# Reading the interface of a minibinder against Spo0B

The starting design is a 68-residue minibinder whose three helices sit against a mostly helical surface of stage 0 sporulation protein B (Spo0B), a phosphotransferase from Bacilli. All complexes here are modelled, and all binding outcomes are predicted from them rather than measured.

Target sequence: MTKLTVNEILRAANHDFINQLQLIKMHLDLNRIDDAKKIIENYCNHYKSLSILNRLNCPKTVEWIQTFHYRFPSIELKLKIDVTTAPKVKKDEETVEYLEKTIQHVYPHLDPYSEQELLLTIESKEEILRITFDLHGKWNIEPFSSEKYSNNLDITTEKESINDWKYVLTFKE

Starting binder: NPPKTQGDINAYALSRIMEIVKGAPSMTKKEQKEKISKLVREVIAVTKDEDIRDGLKKLLKMVLATPN

Backbone model:
């Protein structure tokens, strides 16, 4: 499968914005006020999430999150973000490499009849970053060992099966 | 301060459209059309990305074609 270029990803994201404006206008024209409000609220929450994520000063991780749904459409990404401080310790490139390896390991093996959902929780409080990867679904391959692919990250694995893969990345001085 | 990135411009546009939608029950269709077309023109004027600007111009044509 050919990887999307940065320009292709940017065009897709911009097309989504214009399409959402058109949908909002269409619902408004049809007097579907609550539907128009829901579309706007969903998009505003998306932009708020991106604004908060940028406070991490982890541009590669943010780009990975922003481009995820274009690169991995068979997995639904949900974000939980609780960032009150920028972290003192961050390993932006290493984090992206590990998250990407995790997804690339399972993606070719996803069961087409199961819903696949990634809950990605990003917390930065008291200058300490914590990222929780919580993938649920069904893939016909066993997760890999974190020790083999840690890439100098502190990784705590909580679940490893063909239905659940959960681990926590911590960033300590 | 004015928006500096396309993301900032997009967020601004969404905030302004929410104001229009919240006020829509007390507006005529003509008033809605006028407010939306005015907002779209403002966003076009500050958008630097040509693909987005072209899409907004097409949206403006659709808004102006809507019956009052």
């Amino acid at each position: 499968m050919t990887k999307l270029t940065v320009n292709e990803i940017l065009r897709a994201a911009n097309h989504d914005f214009i399409n959402q404006l058109q949908l909002i206008k269409m619902h408004l024209d049809l007097n579907r006020i609550d539907d128009a409000k829901k579309i706007i609220e969903n998009y505003c929450n998306h932009y708020k999430s991106l604004s908060i994520l940028n406070r991490l000063n982890c541009p590669k991780t943010v780009e990975w999150i922003q481009t995820f749904h274009y690169r991995f459409p068979s997995i639904e990404l949900k974000l939980k973000i609780d960032v009150t401080t920028a972290p003192k310790v961050k390993k932006d490139e290493e984090t992206v490499e590990y998250l990407e390896k995790t997804i690339q390991h399972v993606y070719p093996h996803l069961d087409p009849y199961s819903e696949q959902e990634l809950l990605l929780t990003i917390e930065s409080k008291e200058e300490i970053l914590r990222i929780t990867f919580d993938l649920h679904g069904k893939w016909n391959i066993e997760p890999f060992s974190s020790e083999k692919y840690s890439n100098n990250l502190d990784i705590t694995t909580e679940k490893e099966s063909i239905n659940d893969w959960k681990y926590v990345l911590t960033f300590k001085e | 301060n004015p928006p500096k990135t396309q993301g900032d411009i997009n967020a601004y546009a969404l905030s302004r459209i929410m104001e229009i939608v919240k006020g829509a029950p007390s507006m005529t269709k003509k008033e809605q059309k006028e407010k939306i077309s005015k907002l779209v023109r403002e966003v076009i004027a500050v958008t630097k990305d040509e693909d987005i600007r072209d899409g907004l111009k097409k949206l403006l044509k659709m808004v102006l074609a809507t019956p009052n």

Binder helix 1 lies across target F17, I24, I40, Y43 and Y47. Helix 2 meets target L28, D29 and N31, while helix 3 runs along the target from N14 to K25. Each mutant carries one or two swaps in the binder and is compared with its parent, the best design so far.

## Helix 1 and the contacts of helix 2

The first mutant combines L14→K and Q32→S. In the parent, L14 nestles among target F17, Y43 and Y47, and Q32 rests on target L28. After these swaps, the binder is predicted to bind more loosely, and it has no reliable modelled pose. A charged lysine probably suits the aromatic patch poorly, although either swap could be responsible.

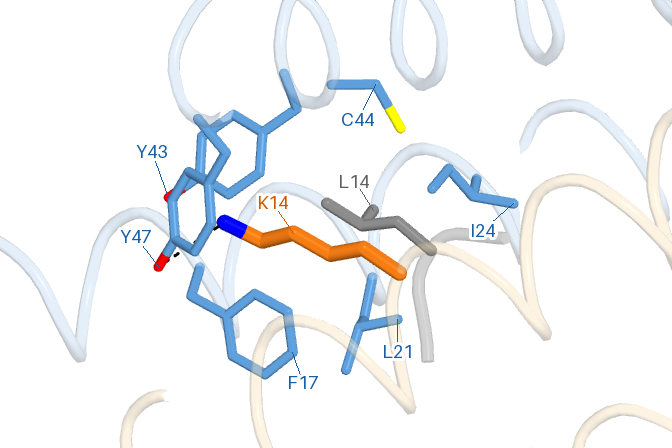
L14→K beside target F17, Y43 and Y47, with the old side chain gray, the new one orange and target residues blue. The close-ups each come from a single predicted structure, whose polar contacts are dashed; the text goes by what most predictions agree on, which may be fewer bonds.

I20→G removes a helix 1 side chain that makes no lasting target contact. Predicted affinity declines from the parent's, and the binder's placement becomes uncertain. Contacts do not explain this, but flexible glycine may destabilize the helix.

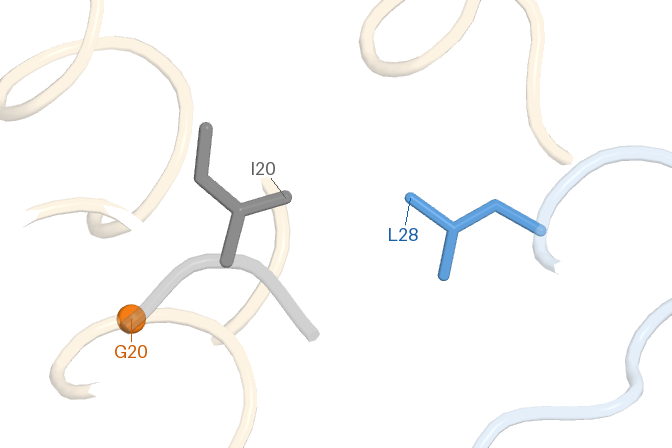
I20→G, shown with target L28.

K29→R comes with V63→M in helix 3. K29 hydrogen-bonds to target N31 and the backbone of target L28 and D29, while V63 leans on target K25. The predicted hold is neither tighter nor looser, so the parent stays. R29 only grazes target D29, and M63 keeps the packing on target K25. Binder T66 loses its hydrogen bond to that lysine, while binder L14 gains contact with target C44. The lost bonds may contribute little, or the new packing may offset them.

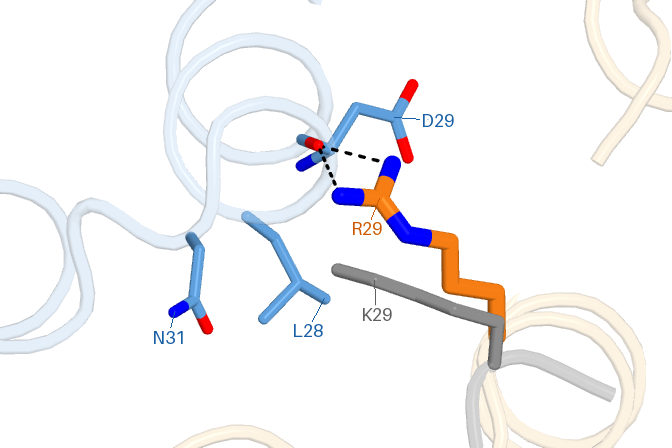
K29→R near target L28, D29 and N31.

## Along helices 3 and 1

I52→N puts an amide where helix 3 presses on target N14. This mutant is predicted to roughly match the parent and is not kept. N52 still lies against target N14 and adds a hydrogen bond to it, suggesting that this spot accepts polar and nonpolar side chains alike.

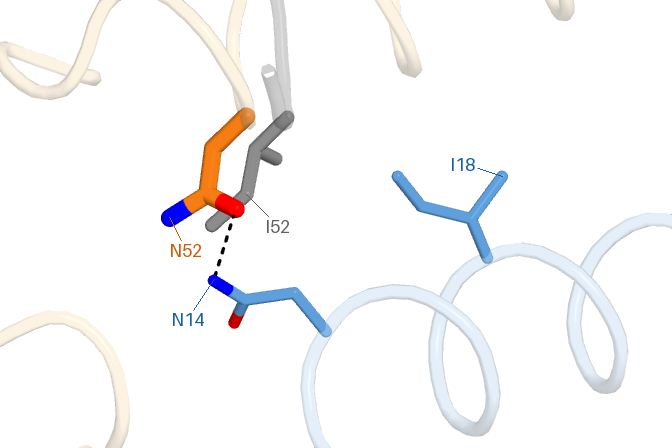
I52→N beside target N14 and I18.

M18→Q and L59→E alter both helices. M18 lies against target K37 and I40, and L59 against target L21 and Q22. The computed result is a loss in binding relative to the parent, with no dependable pose. Both swaps bring polar groups to nonpolar contacts, where shedding water is probably costly.

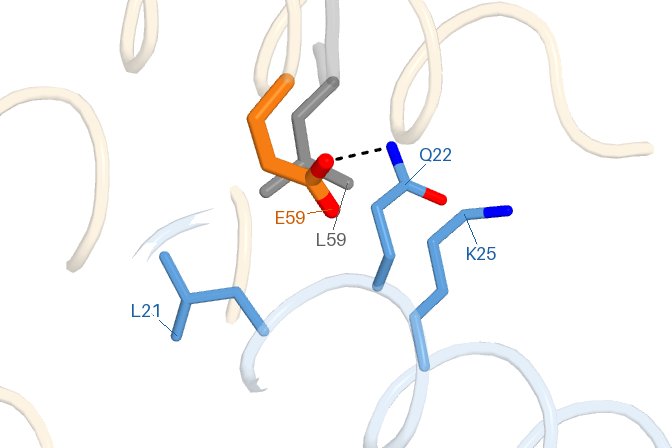
L59→E with target L21, Q22 and K25.

Q32→M and L59→A change the residues touching target L28 and target L21 and Q22, respectively. With this pair, the binder is expected to bind more weakly, and its position is unresolved. Alanine may be too short to cover target L21, though the methionine could also matter.

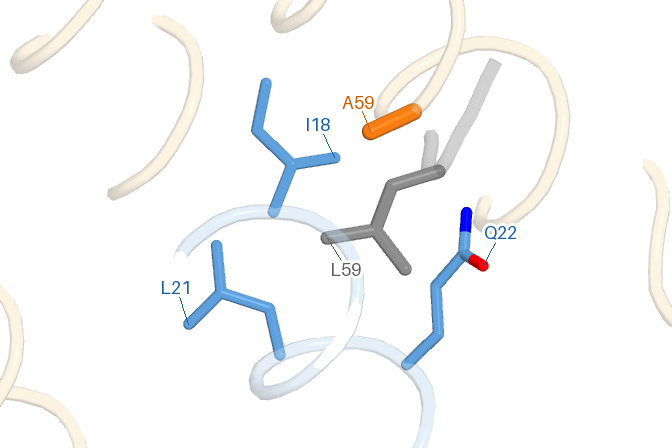
L59→A with target I18, L21 and Q22.

M18→Y and G55→F introduce two aromatic rings, one at the contact with target K37 and I40, the other where glycine skims target I18. Expected affinity falls below the parent's, and no clear pose emerges. Either ring might crowd the interface.

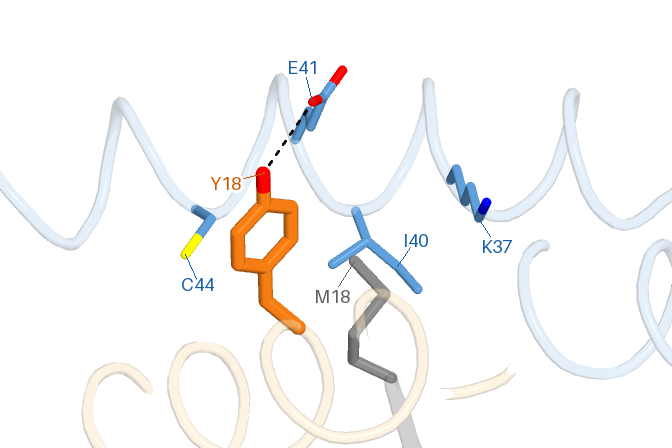
M18→Y among target K37, I40, E41 and C44.

N10→F is paired with M18→I. N10 touches target F17 and Y47 and hydrogen-bonds to the latter, while M18 covers target K37 and I40. The modelled hold is looser and the new contacts are uncertain. Phenylalanine cannot make that hydrogen bond, and isoleucine lacks methionine's reach, so both are plausible causes.

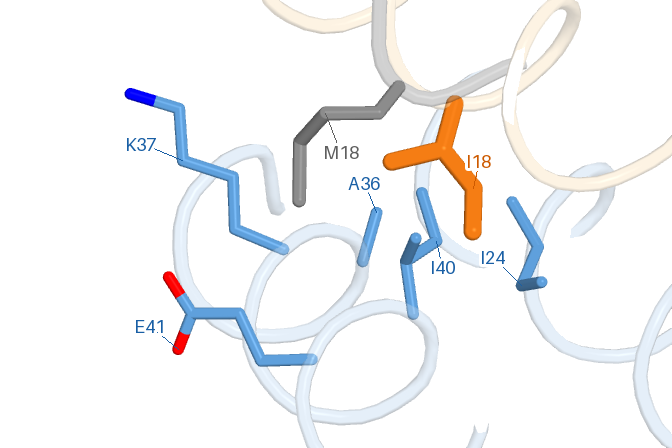
M18→I near target K37, I40 and E41, with the mutant laid onto the parent's pose.

A13→G and K22→I change helix 1 residues that only brush target F17 and K37, respectively. This mutant is predicted to underperform the parent and finds no convincing pose. Such light contacts explain little, though glycine may again weaken the helix.

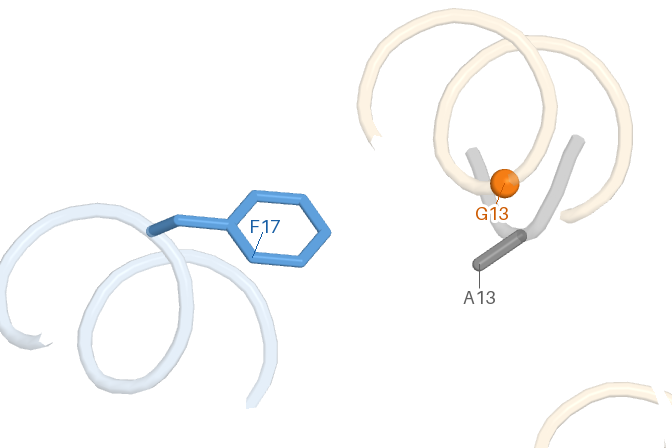
A13→G beside target F17.

A13→L places a larger side chain at the same glancing contact with target F17. The computed result is a large gain in binding over the parent. L13 packs against target F17 and L21, apparently filling a hydrophobic space that alanine leaves open. Elsewhere, binder D49 gains a hydrogen bond to target N14, and binder D51 a salt bridge with target R11, which suggests better seating overall. This mutant becomes the parent.

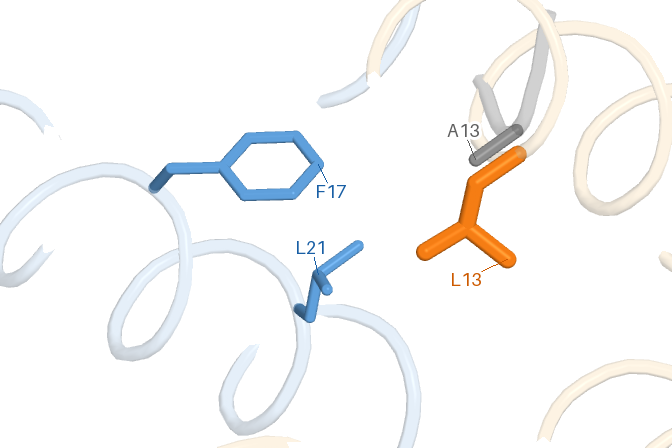
A13→L with target F17 and L21.

## Helix 3 and the loop after it

T66→D adds a negative charge where the binder's loop hydrogen-bonds to target K25. After the swap, the binder is predicted to bind about as before, and the parent stays. D66 forms a salt bridge with target K25 but also sits near target D29, so attraction and repulsion may cancel.

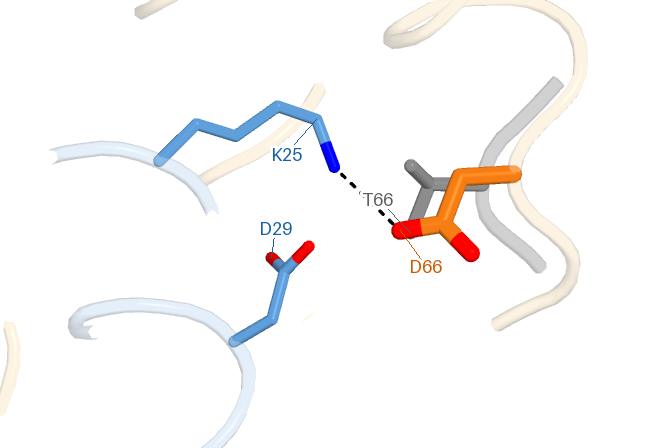
T66→D near target K25 and D29, with the parent laid onto the mutant's pose.

G55→V adds a branched side chain where helix 3 just reaches target I18. Predicted affinity drops far below the parent's, leaving no trustworthy pose. There is probably little room between the helices here, which would also fit the earlier mutant containing G55→F.

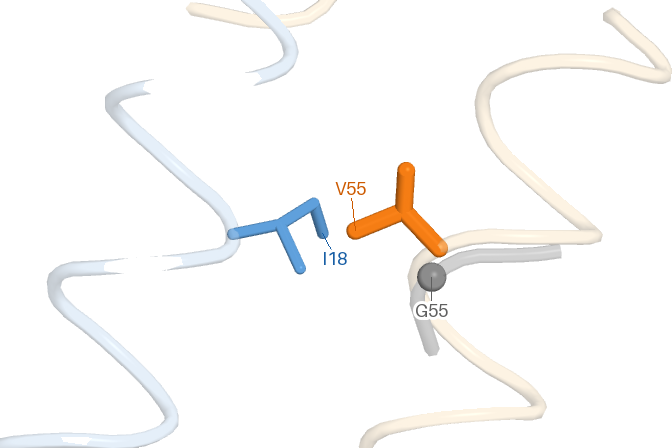
G55→V beside target I18, with the mutant laid onto the parent's pose.

## The face and flanks of helix 1

A11→L and S15→E replace two small residues, neither in consistent contact with the target. The predicted hold is tighter. L11 settles against target C44, Y47 and K48, while E15 only grazes target C44 and K48. Binder N10 regains the hydrogen bond to target Y47 seen in the starting design, and binder L13 loses its packing on target F17. The added nonpolar contact is a plausible cause, but neither swap is tested alone. Both join A13→L in the new parent.

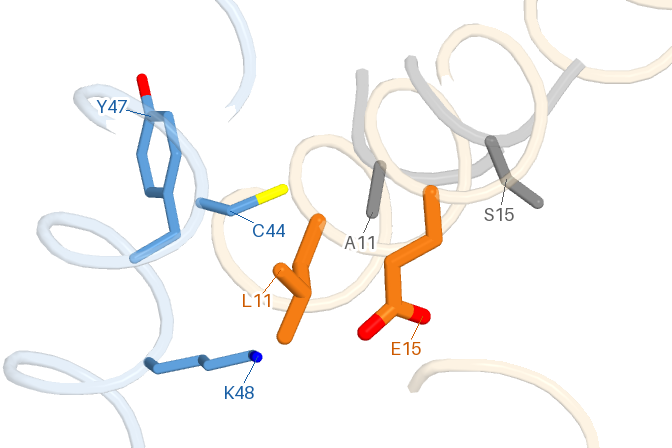
A11→L and S15→E with target C44, Y47 and K48.

I17→W enlarges a residue that, in this parent, rests on target I40. The mutant is expected to bind about as well as the parent and is not kept. W17 reaches target L21, I24 and K25 as well as I40. The cost of accommodating the ring may offset its wider contact.

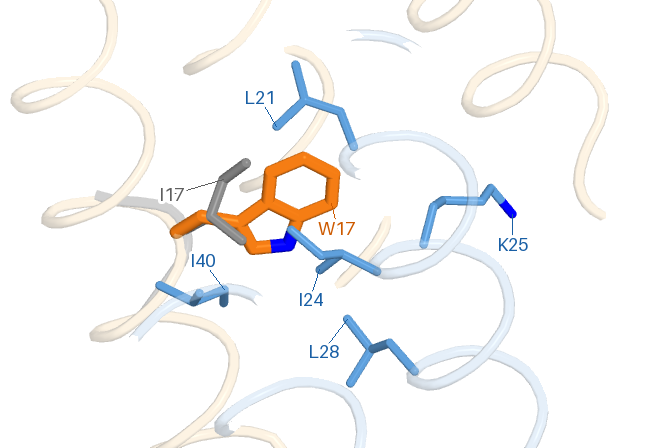
I17→W among target L21, I24, K25, L28 and I40.

Y12→E trades an aromatic ring with no stable target contact for an acid. The computed result is parity with the parent in binding, and the swap is left out. E12 does not engage the target either, which probably explains the indifference.

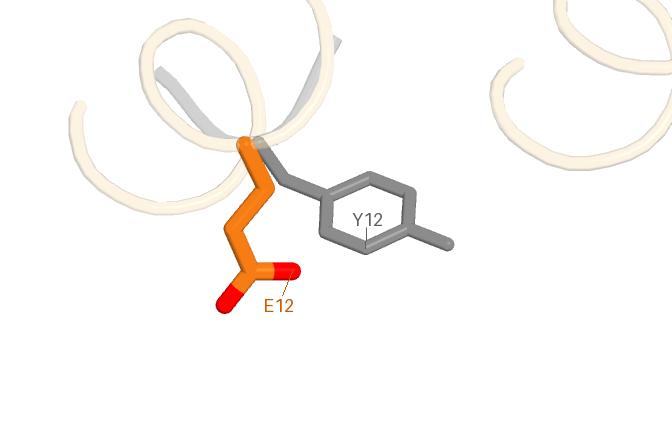
Y12→E, with no target residue close enough to be drawn.

## The whole interface

The best design carries A11→L, A13→L and S15→E. It is predicted to bind far better than the starting design, and its interface is modelled with confidence.

Final binder: NPPKTQGDINLYLLERIMEIVKGAPSMTKKEQKEKISKLVREVIAVTKDEDIRDGLKKLLKMVLATPN

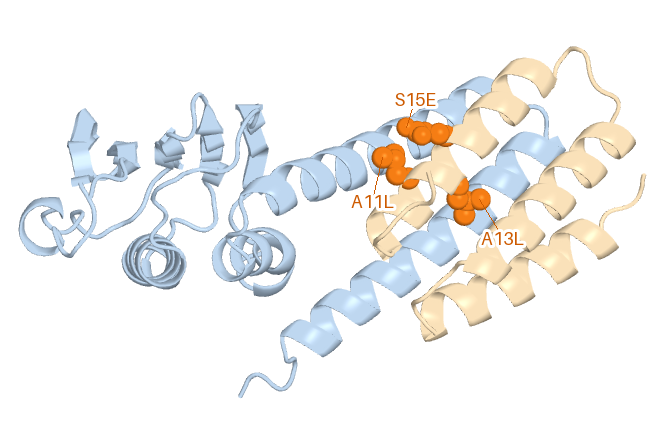
The final complex, with the target pale blue, the binder pale orange and the side chains from A11→L, A13→L and S15→E as orange spheres.

The predictions favor a broad hydrophobic face on binder helix 1. The clearest preference is for leucine at 13, against target L21. Leucine at 11, against target C44, Y47 and K48, is favored together with glutamate at 15. Binder L14, M18 and L59 supply further nonpolar packing, and N10 a hydrogen bond to target Y47. All four appear worth keeping, although that evidence comes from paired swaps. Binder D49 and D51 add polar contacts with target N14 and R11.

The predictions also favor keeping glycine at binder position 55 and avoiding it at 20. More tentatively, they disfavor charges at 14 and 59 and glycine at 13. A larger ring at 17, a hydrogen bond at 52 or a salt bridge at 66 brings no predicted gain, so an added contact is not by itself a reason to keep a swap.